User: The target is a ribbon-helix-helix repressor from a viral metagenome, possibly just one domain, and the binder is an 87-residue minibinder.

Target sequence: MNKFRIQFDISDNVLCQLKQWKEKGGYSSYGEVFKKALALYKLVVEETSKGGQILLINKKKEKQLIIL

Starting binder: SERITIEKKVKGEDGEEVEISVTQGDDGVSVTIEVTGKSSPKKLVKKAKKAAKEAIKEAKKRGAPEEVIIAIQLAFFAFILLILQNS

Here is the predicted structure of the unmutated complex.
Amino acid sequence: MNKFRIQFDISDNVLCQLKQWKEKGGYSSYGEVFKKALALYKLVVEETSKGGQILLINKKKEKQLIIL
Amino acid sequence: SERITIEKKVKGEDGEEVEISVTQGDDGVSVTIEVTGKSSPKKLVKKAKKAAKEAIKEAKKRGAPEEVIIAIQLAFFAFILLILQNS
Repeated sequence: MNKFRIQFDISDNVLCQLKQWKEKGGYSSYGEVFKKALALYKLVVEETSKGGQILLINKKKEKQLIIL
Repeated sequence: SERITIEKKVKGEDGEEVEISVTQGDDGVSVTIEVTGKSSPKKLVKKAKKAAKEAIKEAKKRGAPEEVIIAIQLAFFAFILLILQNS
């Protein structure tokens, strides 16, 4: 196989959101934002594939089940 | 509608080639990275980085909005991850 292609279609809404996250988070590059998002996604996928659950716990100790 | 289209191509000594194509549409940016020929993952990453840097430079020269630059950077990073995972 001598040819390989990938294509990324990114909406303006997503691009704007990424800009806001980078600025608010103080990141030096958009790559850092992307890496963190992928790391979180990987964690969620790996844990749920084993039958586990992801819980968001807020300041009041209230729990919200995260479902992808 | 008026669209910004950027195409940058980097060729290696062994005939391998990496091309990045960037199209700004009405409500988003499309980035395509295409590899022709065989090369090591490390060499492919170097060529893709050069192509991405050239595309970003052209986008800035044309006054493209920052969203185009963001899209190129993200596509390049995703390409690196894909190449390293498959090597």

Where is the site?

Advisor: The binder's third strand pairs with target residues N2 to I10. Its second helix covers target F4, I6 and F8 and reaches the helical residues L15, K19, Y30 and F34. All structures and binding effects here are computed, not measured.

User: I'm planning to introduce Q24→K + D27→N. What happens to binding?

Advisor: Predicted binding increases. On the binder's second strand, K24 forms a salt bridge with target D12, where glutamine had no steady contact. Loop residue N27 keeps its backbone hydrogen bond to D12 while shedding a negative charge. Both plausibly suit that acidic residue, and both enter the parent sequence.

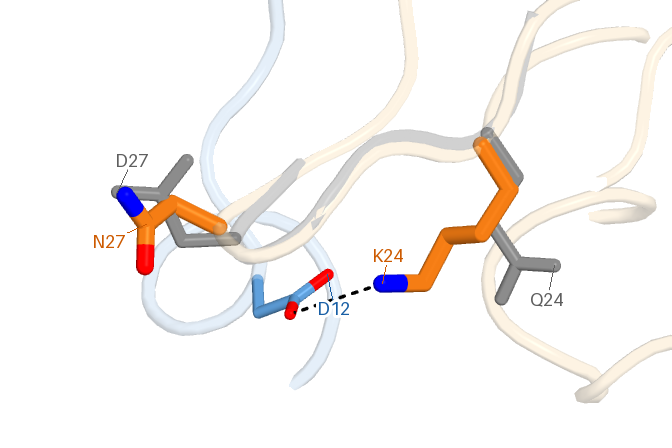
Q24→K and D27→N beside target D12, with old side chains gray, new ones orange and target residues blue. Here and below, any dashes link polar atoms that lie close in one sampled model; the text goes by what most predictions agree on, which may be fewer bonds.

User: Does E67→L + A78→M help or hurt?

Advisor: It helps, in the prediction. Both sit on the second helix. L67 extends glutamate's contact with target L15 to D12 and C16, and removes another acid near D12. M78 touches target F8 and F34, as alanine did. Both are carried forward.

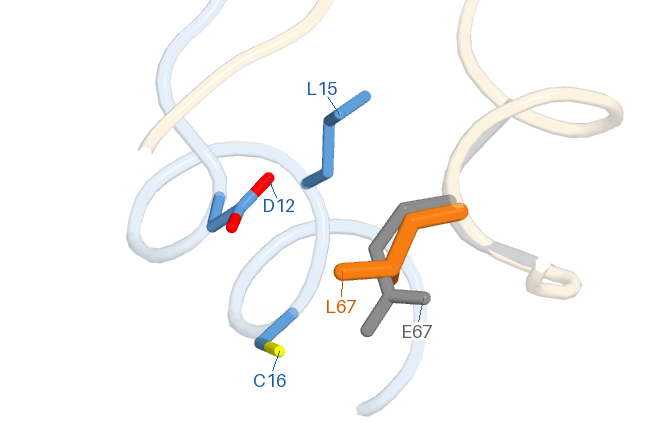
E67→L with target D12, L15 and C16.

User: Does E66→W + F77→T weaken or strengthen the grip?

Advisor: Neither, the predicted grip is essentially unchanged. In the same helix, W66 trades a salt bridge with target K19 for packing against C16 and K19. T77 touches target G31 and K35 instead of Y30 and G31. The parent sequence stays.

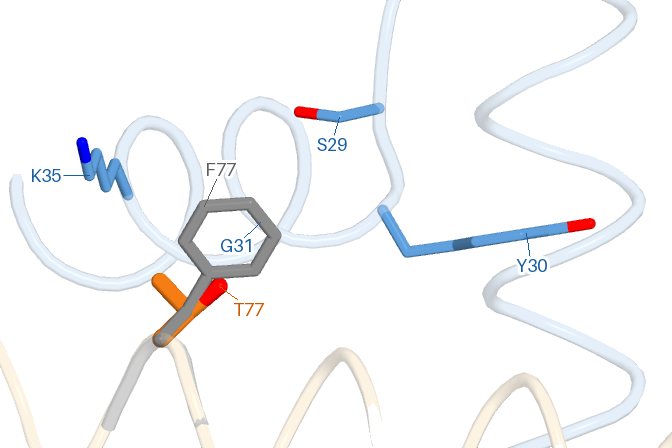
F77→T with target S29, Y30, G31 and K35.

User: Is G37→A + F77→N affinity-enhancing, affinity-reducing or neutral?

Advisor: Neutral, as modelled. A37, ending the third strand, keeps its backbone bond to target N2. N77 retains target G31 but loses Y30, suggesting the aromatic ring is dispensable. Neither edit is kept.

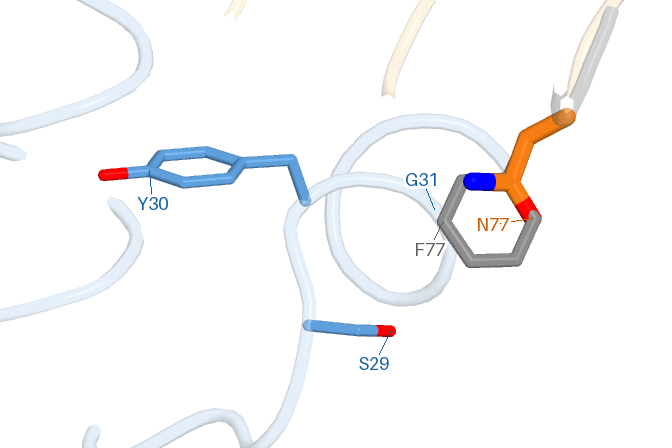
F77→N with target S29, Y30 and G31.

User: What happens to binding with K8→Q + M78→A?

Advisor: Predicted binding stays put. Position 8, on the binder's first strand, has no steady target contact either way, and A78 still meets target F8 and F34. This hints that L67 supplied the earlier gain. The parent sequence retains K8 and M78.

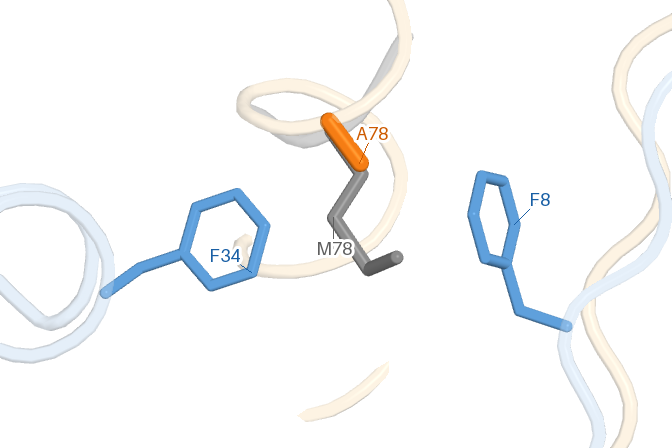
M78→A with target F8 and F34.

User: Does V35→Q + M78→W help or hurt?

Advisor: Neither, by prediction. Strand residue Q35 keeps its backbone bond to target F4 but loses the side-chain packing. W78 shifts from target F8 to I6 while retaining F34. Position 78 seems to accept very different sizes, but the candidate is dropped.

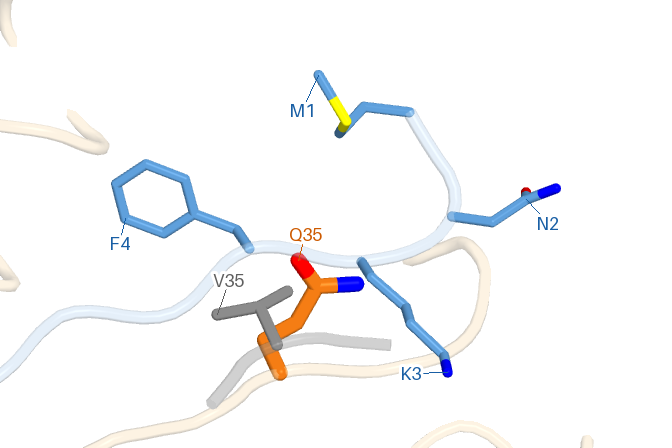
V35→Q with target M1, N2, K3 and F4.

User: Does E17→V + T36→V + F79→I weaken or strengthen the grip?

Advisor: It strengthens the predicted grip. Strand residue V36 rests against target M1 and K3, where threonine only grazed N2 and K3. Helix residue I79 adds target I6 to its F4 contact, so a branched aliphatic chain may fit there better than a ring. Position 17, on the second strand, has no steady contact before or after. All three join the parent sequence.

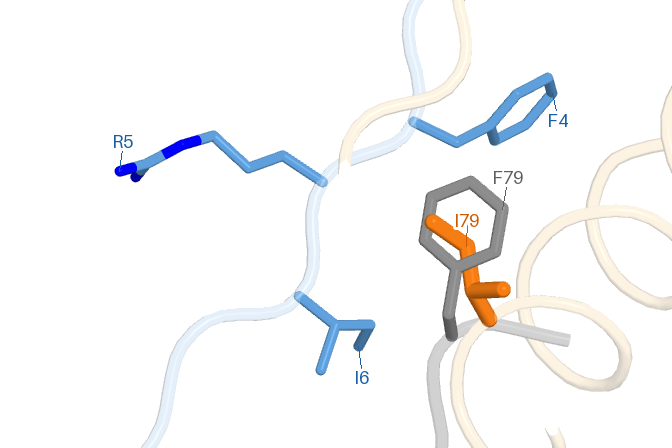
F79→I with target F4, R5 and I6.

User: How would you classify L67→V + L82→M?

Advisor: Neutral for predicted affinity. V67 keeps target L15 but no longer reaches D12 or C16, while M82, late in the second helix, covers target F4 and I6 like leucine. Either hydrophobic side chain appears adequate at each position. The parent sequence stands.

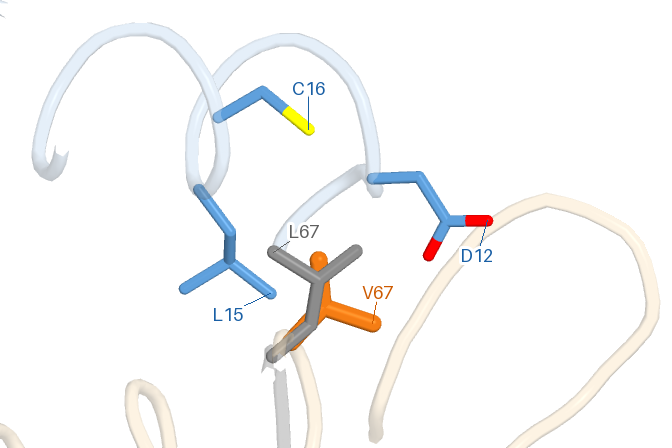
L67→V with target D12, L15 and C16.

User: I'm planning E66→R + A75→I. What happens to binding?

Advisor: Predicted binding decreases sharply. R66 loses contact with target K19, which may repel it. I75 still meets target F8, but its bulk could displace the helix, and binder I70 loses target L15. An earlier candidate tolerated losing the salt bridge, so that alone is an unlikely explanation. Both edits are discarded.

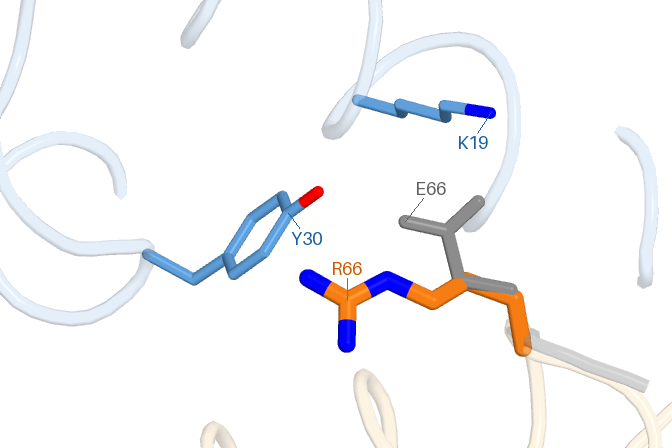
E66→R with target K19 and Y30.

User: Does E66→W + A71→L + F77→N help or hurt?

Advisor: It hurts badly in the prediction. Helix residue L71 reaches target F8 and I10 as well as alanine's partner L15, but W66 and N77 lose steady target contact. Those two appeared in neutral candidates, so I suspect leucine wedges the helix away, though it isn't tested alone. Nothing is kept.

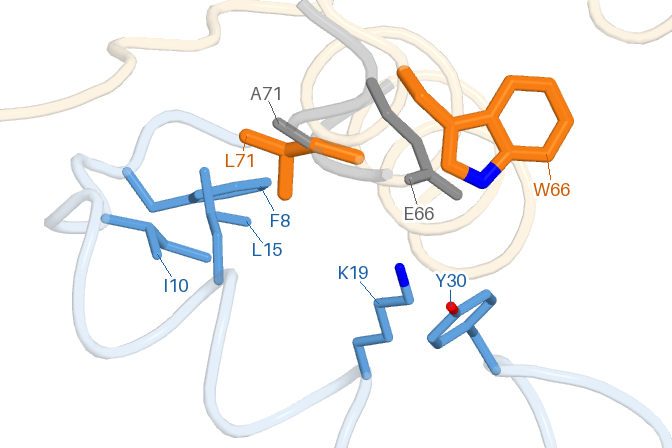
A71→L and E66→W with target F8, I10, L15, K19 and Y30.

User: Does L81→H weaken or strengthen the grip?

Advisor: It strengthens it, as computed. Near the second helix's end, H81 keeps leucine's contact with target F34 and adds L38. Its flat, partly polar ring may suit the edge of this hydrophobic patch. H81 enters the parent sequence.

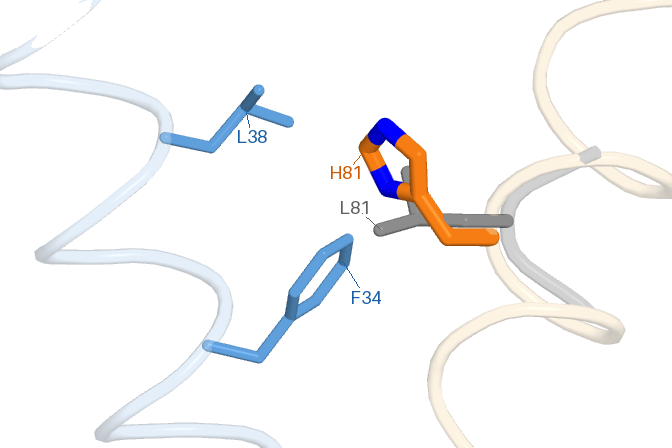
L81→H with target F34 and L38.

User: How would you classify A71→L + I79→W?

Advisor: Strongly affinity-reducing, by prediction. The binder has no reliable placement, so new contacts can't be read. A71 faced target L15, and I79 faced F4, R5 and I6. Enlarging both may overfill the interface, and the candidate is rejected.

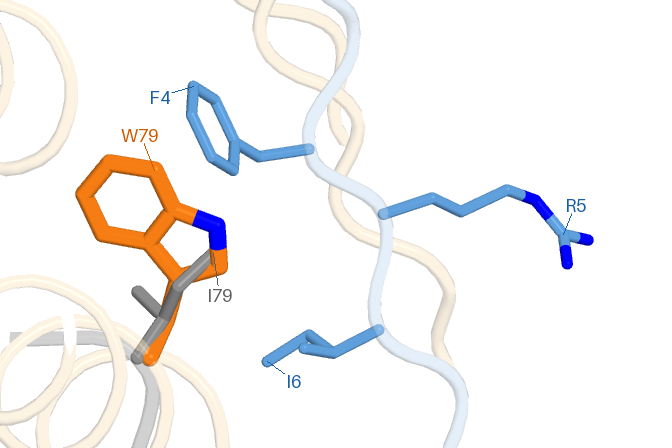
I79→W with target F4, R5 and I6.

User: What happens to binding with T32→R + K38→R?

Advisor: Predicted binding decreases. Strand residue T32 only brushed the target, whereas R32 puts positive charge near target R5, and binder E34 loses its salt bridge to target K3. Loop residue R38 touches target M1 as lysine did, making repulsion the likelier cause. The parent sequence stays.

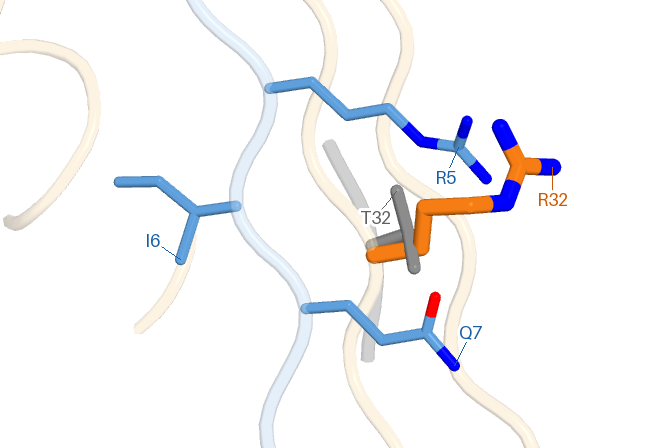
T32→R with target R5, I6 and Q7.

User: Does T32→S + I70→F + L82→I help or hurt?

Advisor: It hurts greatly, as modelled. S32 settles against target Q7, and I82 keeps target F4 and I6. Helix residue F70 retains target K19 and Y30 but loses L15. A poorly fitting ring is plausible, though the edits aren't separated. None is carried forward.

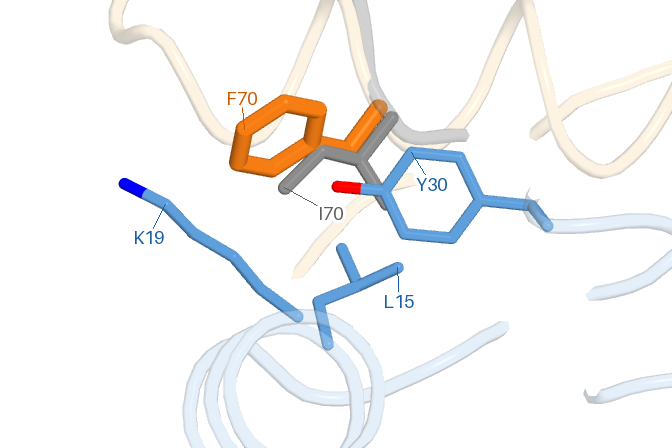
I70→F with target L15, K19 and Y30.

User: Does V31→I + I33→D + L74→V weaken or strengthen the grip?

Advisor: It greatly weakens the predicted grip, leaving no dependable binding arrangement. Strand residue V31 and helix residue L74 lay against target F8, and strand residue I33 against I6. Aspartate would put charge into this hydrophobic core, though the other edits may contribute. All are discarded.

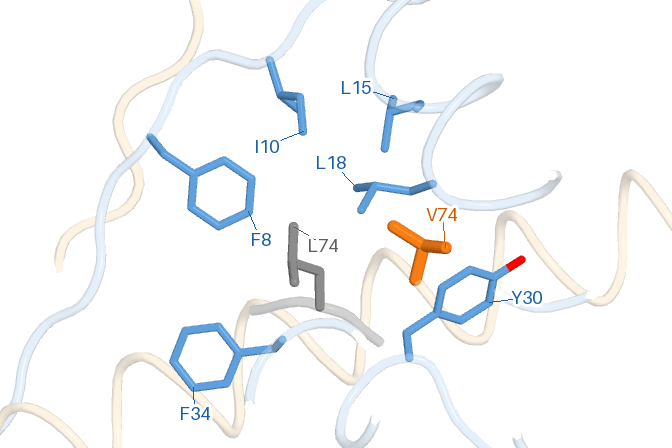
L74→V, laid onto the parent sequence's pose, with target F8, I10, L15, L18, Y30 and F34.

User: How would you classify V36→T?

Advisor: Neutral, in the prediction. T36 keeps target M1 and loses K3. This reversal suggests the earlier gain came mainly from I79 or V17. The parent sequence keeps V36.

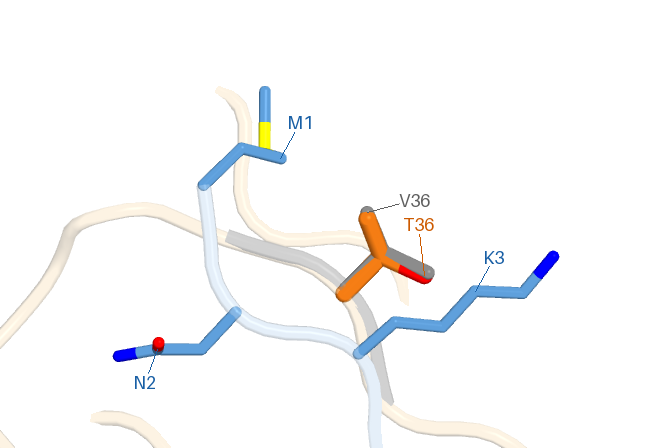
V36→T with target M1, N2 and K3.

User: I'm planning K43→R + F77→A. What happens to binding?

Advisor: Predicted binding stays put. Position 43, in the first helix, has no steady target contact with either residue. F77 lay against target S29 and G31, while alanine merely skims G31 and F34, again suggesting a permissive position. Neither edit is kept.

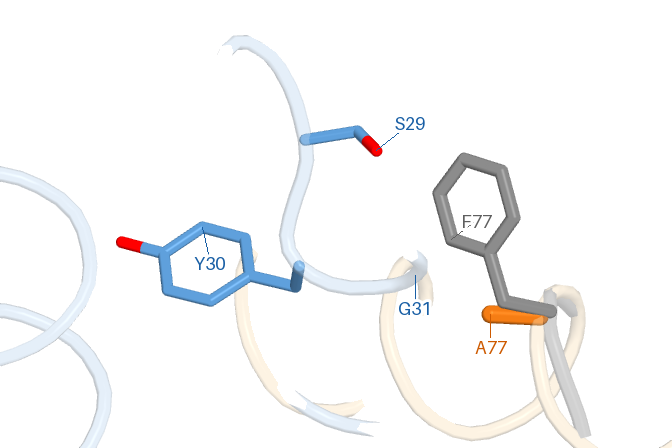
F77→A with target S29, Y30 and G31.

User: Which design is best overall?

Advisor: The parent sequence carrying E17→V + Q24→K + D27→N + T36→V + E67→L + A78→M + F79→I + L81→H. Its predicted binding is far better than the start's, with a confidently modelled interface.

Final sequence: SERITIEKKVKGEDGEVVEISVTKGDNGVSVTIEVVGKSSPKKLVKKAKKAAKEAIKEAKKRGAPELVIIAIQLAFFMIIHLILQNS

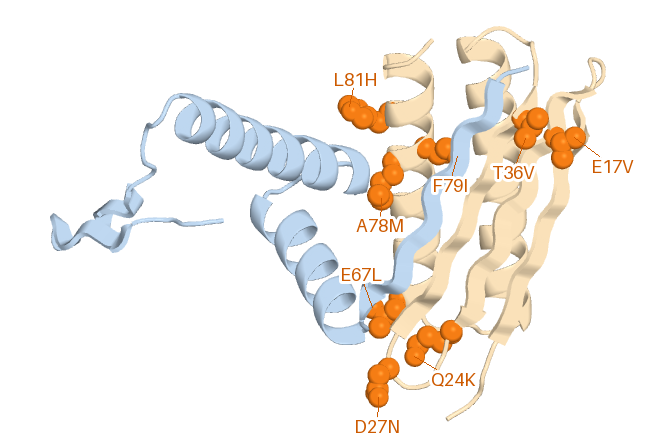
The final complex, with the target pale blue, the binder pale orange and side chains that differ from the start as orange spheres.

User: What does this target want from a binder?

Advisor: The predictions favor backbone pairing through binder residues 29 to 37, with hydrophobic side chains at 31, 33, 74, 79 and 82 covering target F4, I6 and F8. Near target D12, they favor lysine at 24, neutral asparagine at 27 and an aliphatic residue at 67. Isoleucine suits 70, against target L15 and Y30, and histidine suits 81, beside target F34 and L38. Binder positions 36, 77 and 78 look tolerant.

They argue against enlarging binder A71 or A75, aromatic bulk at 70 or 79, charge at 33, and arginine at 32 or 66, facing target R5 and K19. Each of those warnings is an inference from candidates with several edits.